# Designing a minibinder against GroES

GroES is the bacterial co-chaperonin that caps the folding chamber of GroEL. The site considered here comprised its N-terminal segment and neighbouring strands and loops. All structures and outcomes below were predicted by modelling, and none was checked by experiment.

Target sequence: MKVKPLGNRILVKKIEEEERRTAGGIVLPESVKDEKAVKGEVVALGTGEKFEMKVGDTVLISAYSGTEIRIGEEKHLLVKTTDVLAIVEG

Starting binder, a helical protein of 87 residues: SSDEEALAMFLHSMIVAAAEDDIDEVLDELEAYVREEMGGDDAATRRELREIAREFGEYFAEVFDELTPAQQRGGREFLRRLRRRIS

Computed backbone of the complex, before any changes:
């Protein structure tokens, strides 16, 4: 049986931001990074209908939205489509 | 293995859905999805739902300490109601 996220949810592979560095090479603390959105690649659509994104798209997701799950060594997010802020067409 | 990862994702999405949505609606959706995958065969659907319940119970226990309180409560109630539907 082919399996998908349940409902109007998508599975997103997080796109890790490069570390931000000052001119002196200092890595910025995590608290500076936590206030915005998360980028990710759509890797699966759920069992719902009428998805506006497709597998392979890059999406921007509300900060602190979704549930992290570990798939292999990579972190993924299970996200309701209503928490998707933007779709970057691939 | 990719089959194990896909199964884990599927089971985890049930926990998430049970915490976020009405549990009976989530169960109706699960049942409809499985029925479609089984070609409308009621007996095959029931057998697959029993297997899913068993796999969910094992997975839920494995990840329980990593879940939020809402996910812990939702998952527990989801499993209880799923078992009732297929008993």
């Amino acid at each position: 049986m082919k399996v998908k996220p349940l409902g109007n949810r998508i599975l997103v592979k997080k796109i890790e931001e490069e570390e931000r560095r000052t001119a002196g090479g200092i890595v910025l603390p995590e608290s500076v990074k936590d206030e915005k959105a998360v980028k990710g690649e759509v890797v699966a659509l759920g069992t719902g209908e009428k998805f506006e994104m497709k597998v392979g798209d890059t999406v921007l997701i509300s900060a602190y939205s979704g549930t992290e799950i570990r798939i292999g060594e990579e972190k993924h997010l299970l996200v309701k489509t209503t928490d998707v802020l933007a779709i970057v067409e691939g | 293995s990719s089959d194990e990862e896909a199964l884990a994702m599927f089971l985890h999405s049930m926990i998430v859905a049970a915490a976020e949505d009405d549990i009976d609606e989530v169960l109706d959706e699960l049942e409809a999805y499985v029925r479609e995958e089984m070609g409308g065969d009621d007996a095959a659907t029931r057998r697959e739902l029993r297997e899913i319940a068993r796999e969910f119970g094992e997975y839920f226990a494995e990840v329980f300490d990593e879940l939020t309180p809402a996910q812990q409560r939702g998952g527990r109630e989801f499993l209880r109601r799923l078992r009732r539907r297929i008993s």

In the starting model, binder helix 1 lay across a hydrophobic surface that included target V3, P5, L11, I69, I71 and L78, and formed salt bridges with target R9 and K80. Helix 2 met target M1, K2, L6, G7 and T47. Each mutant was made from the running best and compared with it. Mutations always refer to the binder.

## E5→L + V26→A

E5 in helix 1 rested against target I71, while V26 in helix 2 only grazed target L6. Predicted binding improved greatly, and this mutant became the running best.

L5 kept target I71 and added G72, and A26 remained marginal. Leucine probably suited the nonpolar isoleucine better than a charged glutamate did, although the mutations were not tested separately.

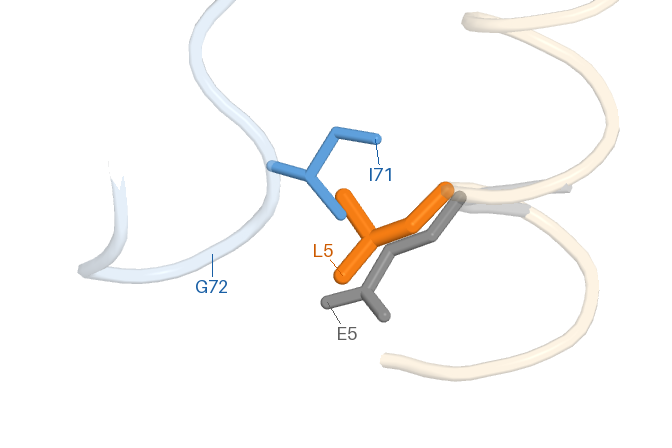
E5→L beside target I71 and G72, with the old side chain gray, the new one orange and target residues blue. Each close-up shows one of several predicted models, with close polar atoms joined by dashes; the text counts only contacts that most of the models share.

## M9→E + Y33→W

M9 lay in the middle of the site, against target V3, K4, P5, L11, I69 and I71. Y33 touched target K4 and T47 and hydrogen-bonded to the K2 backbone. Under these mutations, modelled affinity went down sharply.

No reliable binding arrangement emerged. Burying a carboxylate among nonpolar groups would be costly, though the larger tryptophan may also have interfered.

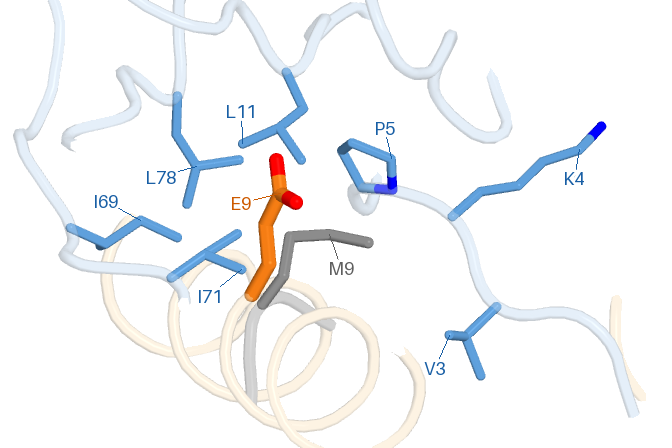
M9→E overlaid on the earlier pose, among target V3, P5, L11, I69 and I71.

## S13→T + E29→R + I52→T

S13 touched target P5 and L78 and hydrogen-bonded to the L6 backbone. E29 touched target L6 and hydrogen-bonded to T47 and the G48 backbone, while I52 brushed target M1. The mutant was expected to bind much more loosely.

Its placement was uncertain. Threonine's extra methyl might have crowded a close contact, and arginine could not accept hydrogen bonds as glutamate had.

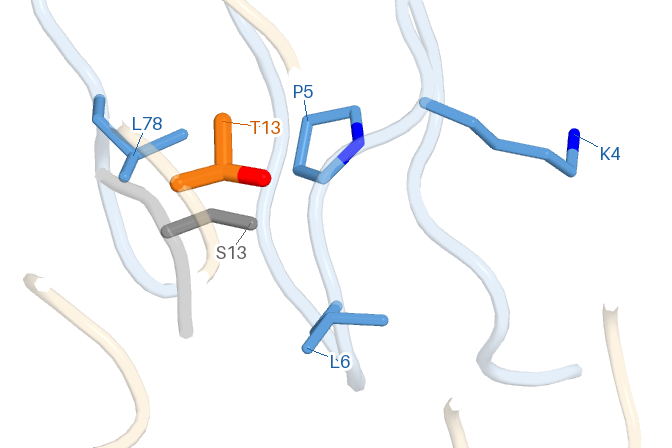
S13→T with target K4, P5, L6 and L78.

## M9→R + D21→N

M9 occupied the hydrophobic centre, and D21 formed salt bridges with target R9 and K80. This variant was predicted to lose much of its affinity.

The model could not settle on a complex. The pair put a charge into a nonpolar region and removed one from a charged region, and either could have been responsible.

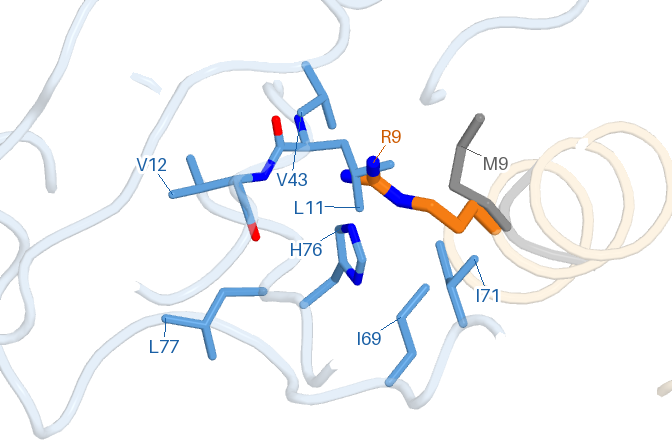
M9→R overlaid on the earlier pose, near target L11, I69, I71 and H76.

## M9→W + H12→I + E20→Q

Next to the central M9, H12 lay against target I69 and L78. E20 paired with target R9 and touched K80. The substitutions markedly reduced computed affinity.

No dependable pose was found. A rigid indole may not have fitted where methionine could flex, but the lost charge and reshaped position 12 were also candidates.

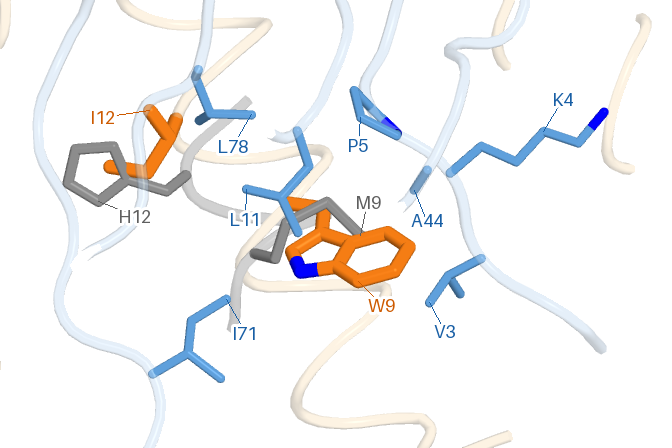
M9→W and H12→I overlaid on the earlier pose, near target V3, P5, L11, I71 and L78.

## F10→Y + E29→P

F10 covered target M1 and V3, and E29 hydrogen-bonded to the target loop at T47 and G48. Predicted binding suffered severely.

The binder's position was unresolved. Proline lacks a backbone NH and could have distorted helix 2, while tyrosine brought a hydroxyl to a nonpolar contact.

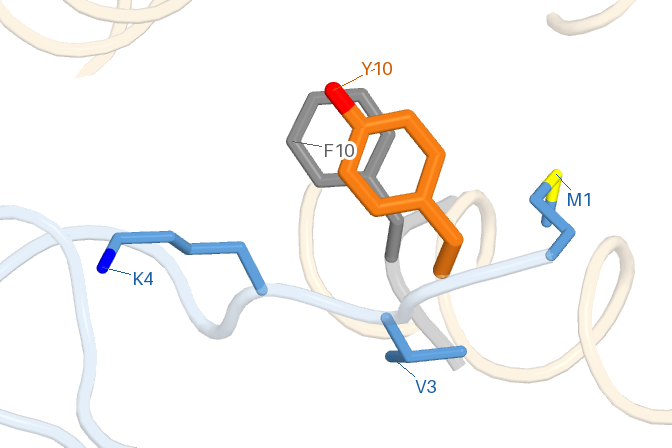
F10→Y beside target M1, V3 and K4.

## D21→E + E29→R

D21 paired with target R9 and K80, and E29 lay between target L6 and T47. Modelled affinity fell steeply, and no trustworthy complex formed.

Both mutants containing R29 had now fared badly, suggesting that a positive charge was unwelcome near target R9. The longer E21 might also have misaligned the salt bridges.

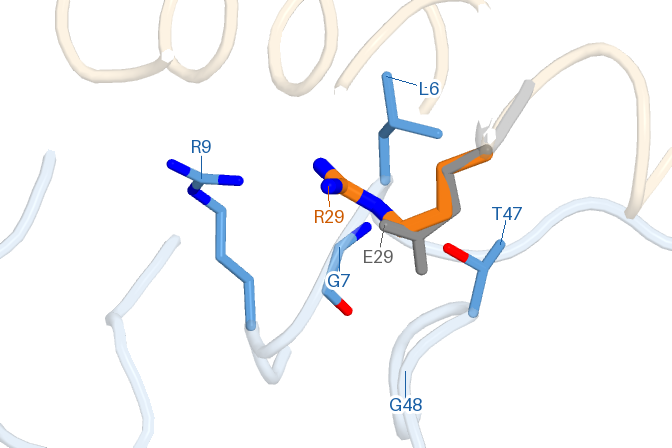
E29→R overlaid on the earlier pose, with target L6, G7, R9, T47 and G48.

## E29→A + E48→S

E29 supplied hydrogen bonds to target T47 and G48, while E48 in helix 3 rested on target M1. The mutant was expected to bind more loosely.

A29 only skimmed target L6, and S48 made no lasting contact. Binder Y33 lost its bond to the target K2 backbone, and E37 left target M1. New contacts from binder A6 to target V3 and binder M14 to target L6 apparently did not compensate for shortening both side chains.

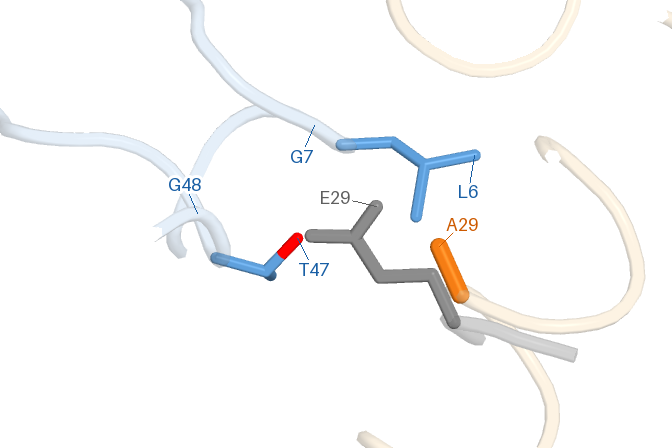
E29→A with target L6, G7, T47 and G48.

## E37→Q + M38→F

Both of these helix 2 residues touched target M1. The variant was predicted to lose a great deal of affinity.

It could not be placed with confidence. Phenylalanine might have been too bulky beside the target's terminus, but this pair alone could not distinguish that from the loss of a charge.

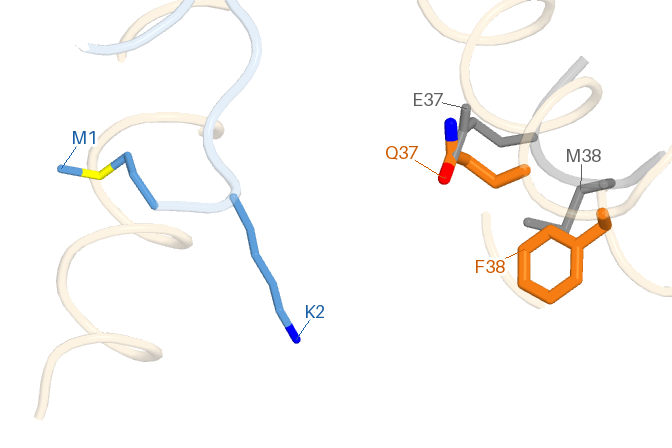
E37→Q and M38→F beside target M1 and K2.

## A17→F + E37→Q + I86→V

A17 touched target L6, E37 touched target M1, and I86 in helix 4 had no consistent target contact. The substitutions enhanced computed affinity, giving a new running best.

F17 extended over target L6 and G7, Q37 retained M1, and V86 stayed off the interface. Binder L5 gained target L11 and H76, and binder A8 gained I71. Meanwhile, binder M9, V16 and E29 lost target I69, T67 and the G48 hydrogen bond, respectively.

The ring plausibly filled space beside a glycine, though its contribution was not isolated. Because Q37 was tolerated here, M38→F became the likelier cause of the preceding loss.

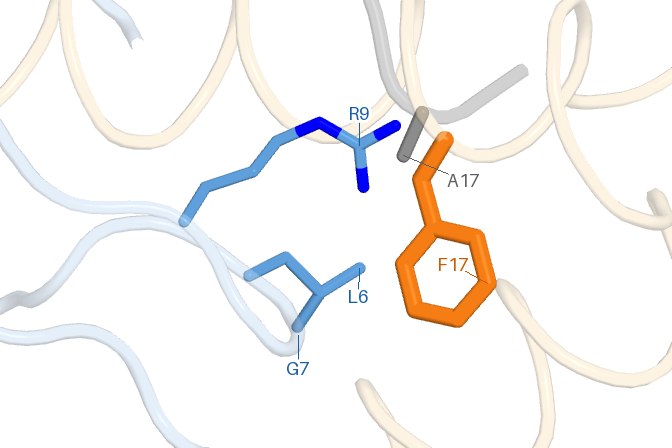
A17→F with target L6, G7 and R9.

## S13→P + D21→M + E29→W

S13 hydrogen-bonded to the target L6 backbone, D21 paired with target R9 and K80, and E29 hydrogen-bonded to target T47. Predicted binding deteriorated greatly, with no well-defined pose.

Three polar anchors had been removed together, and proline could additionally have kinked helix 1.

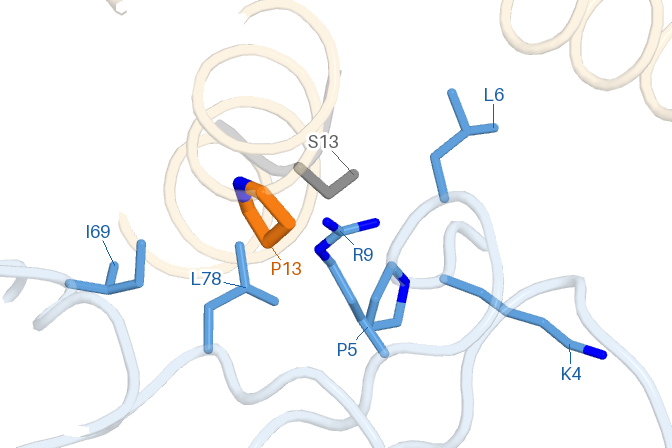
S13→P overlaid on the earlier pose, near target P5, L6 and L78.

## E4→K + Y33→W

E4 lightly touched target I71. Y33 lay against target K4 and T47 and bonded to the K2 backbone. Modelled affinity dropped sharply.

W33 kept target K4 and T47 and added V3, but lost the hydrogen bond. Binder F10 also lost target M1, and binder E29 its close packing with T47, while the new lysine remained peripheral. With both W33 mutants faring poorly, tyrosine's hydroxyl and size appeared to matter.

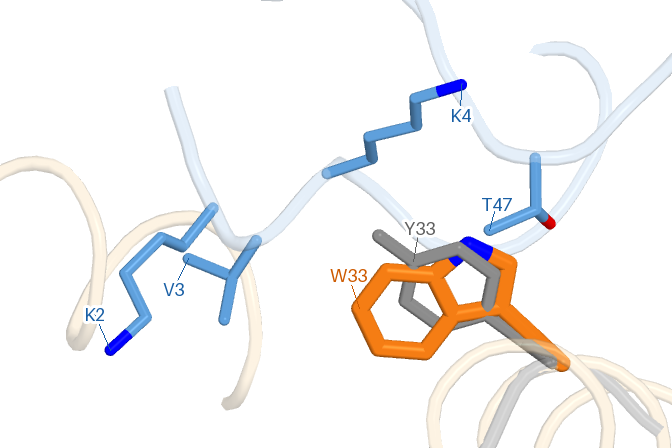
Y33→W with target K2, V3, K4 and T47.

## A26→V + E48→Y

A26 grazed target L6, and E48 lay against target M1. The mutant was expected to bind far more loosely, and its orientation was uncertain.

Tyrosine might have crowded the target's terminus. Restoring valine also undid part of the first improvement, so position 26 could have mattered despite its faint contact.

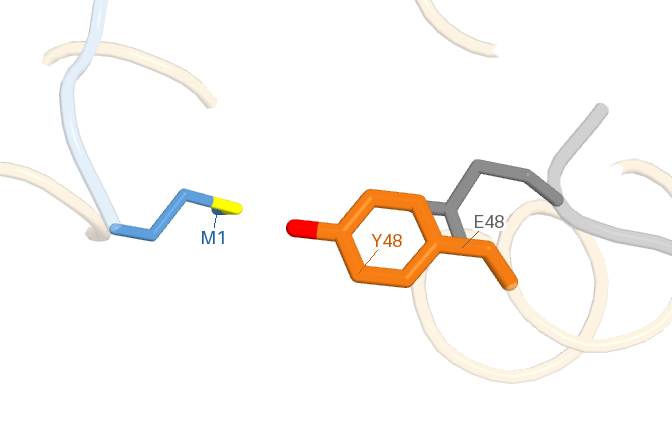
E48→Y beside target M1.

## A6→V + F10→Y

A6 was just within reach of target V3, and F10 covered target M1 and V3. The variant was predicted to lose affinity heavily.

No credible complex resulted. This second setback with Y10 suggested poor accommodation of the hydroxyl, although valine added bulk nearby and favours helices less than alanine does.

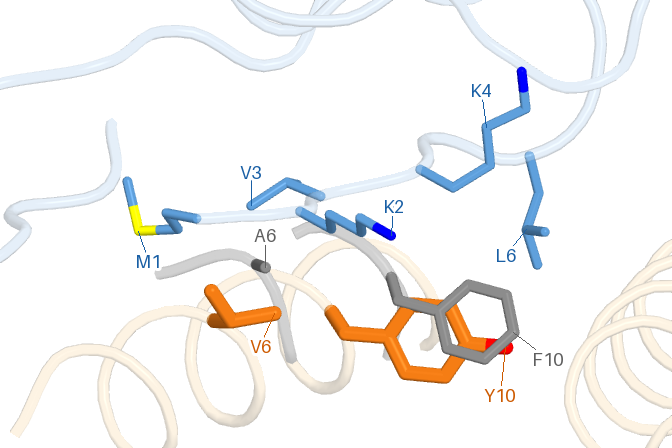
A6→V and F10→Y near target M1, V3, K4 and L6.

## L5→E + F10→L

L5 lay against target L11, I71 and H76, and F10 against target M1 and V3. The substitutions strongly reduced computed affinity, leaving the pose undetermined.

Returning a charge to position 5 and shrinking the side chain at position 10 probably weakened the same hydrophobic face.

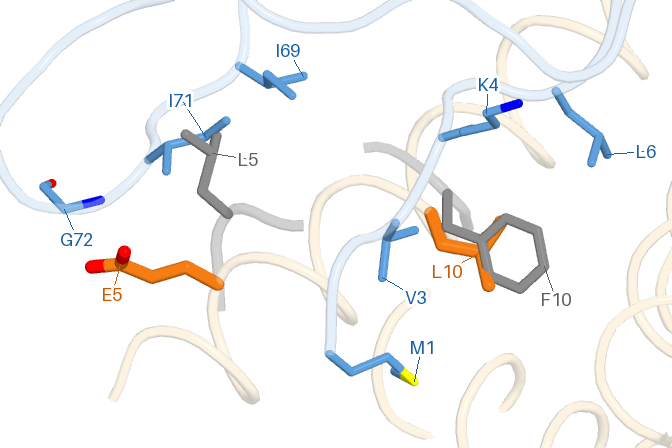
L5→E and F10→L near target M1, V3, I69 and I71.

## L5→M + E20→D

L5 contacted target L11, I71 and H76, while E20 formed a salt bridge with target R9. Predicted binding suffered badly.

No reliable arrangement was obtained, although both mutations were conservative. Aspartate may have fallen short of the arginine, or methionine may have matched leucine's niche poorly.

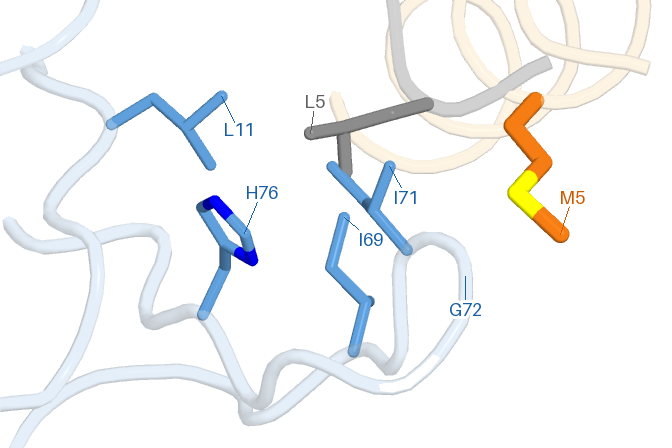
L5→M with target L11, I69, I71, G72 and H76.

## L7→Y + H12→M + L30→H

L7 brushed target V3, H12 rested on target T67 and L78, and L30 touched target L6. Modelled affinity went far down, and the binder had no clear placement.

A polar histidine may have suited target L6 poorly, and replacing leucines could have disturbed the binder's own core. The contacts did not identify a single cause.

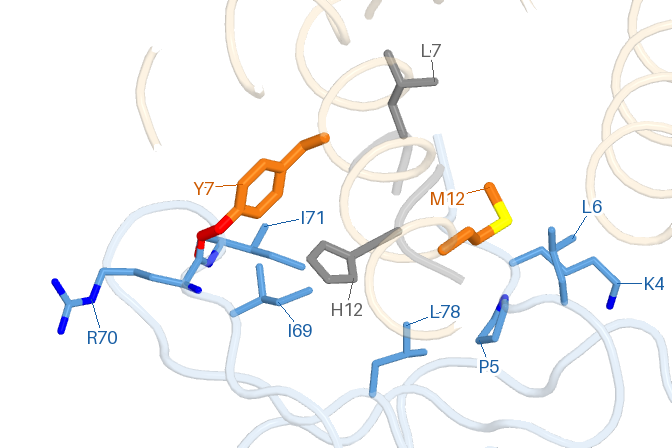
H12→M and L7→Y near target P5, L6, I69 and L78.

## E29→Q + I52→Y

E29 lay against target L6 and G7 and hydrogen-bonded to T47. I52 barely reached target M1. The mutant was expected to bind much more weakly.

Q29 lost the hydrogen bond and only skimmed target L6, G7 and N8, while Y52 had no stable contact. Binder F10 gained target P5 and L6, and binder V16 regained T67, but binder L5 lost target L11 and H76, and binder A8 lost I71. The interface seemed to have shifted, perhaps because the carboxylate had anchored it or because tyrosine disturbed the helical bundle.

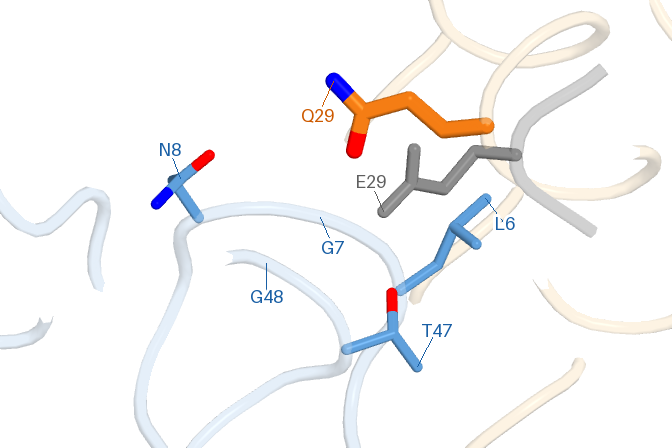
E29→Q with target L6, G7, N8, T47 and G48.

## I23→V + E48→K

I23 in helix 2 had no persistent target contact, and E48 touched target M1. The variant was predicted to gain affinity and became the running best.

K48 kept target M1, and V23 remained off the interface. Binder F17 gained target R9, while binder E29 packed less closely against T47 but kept its hydrogen bond. These small differences did not clearly explain the gain.

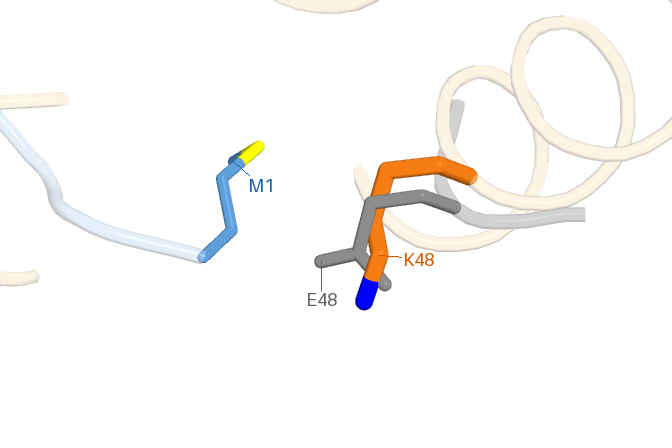
E48→K beside target M1.

## The resulting design

The best design overall carried E5→L + A17→F + I23→V + V26→A + E37→Q + E48→K + I86→V. It had a confidently modelled interface and was predicted to bind far better than the starting design.

Final sequence: SSDELALAMFLHSMIVFAAEDDVDEALDELEAYVREQMGGDDAATRRKLREIAREFGEYFAEVFDELTPAQQRGGREFLRRLRRRVS

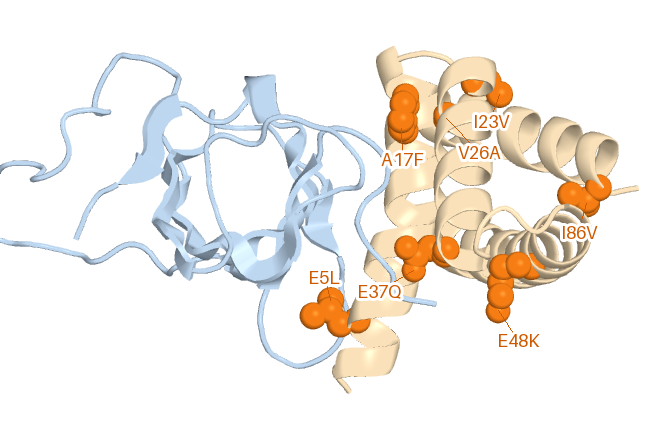
The final complex, with the target pale blue, the binder pale orange and side chains that differ from the start as orange spheres.

## What GroES wants from a binder

The predictions favoured a closely fitted hydrophobic face on helix 1: L5 against target L11, I71 and H76, M9 against target V3, P5 and L11, F10 over target M1 and V3, and F17 over target L6, G7 and R9. Binder H12 and V16 extended this face toward target T67, I69 and L78.

Around it, the models favoured precisely placed polar groups. Small S13 bonded to the target L6 backbone, acidic E20 and D21 met target R9, with D21 also reaching K80, and E29 bonded to target T47. Binder Y33 and Q37 engaged the target K2 backbone. Long, flexible side chains such as M38 and K48 appeared to suit target M1.

The predictions argued against charge at positions 5 and 9, tryptophan at 9 or 33, tyrosine at 10, aromatic rings at 38 or 48, and proline within the contacting helices. Every mutant that replaced E29 or altered S13, E20 or D21 also fared worse. Because mutations always came in groups, these preferences remain inferences, firmest where different mutants pointed the same way.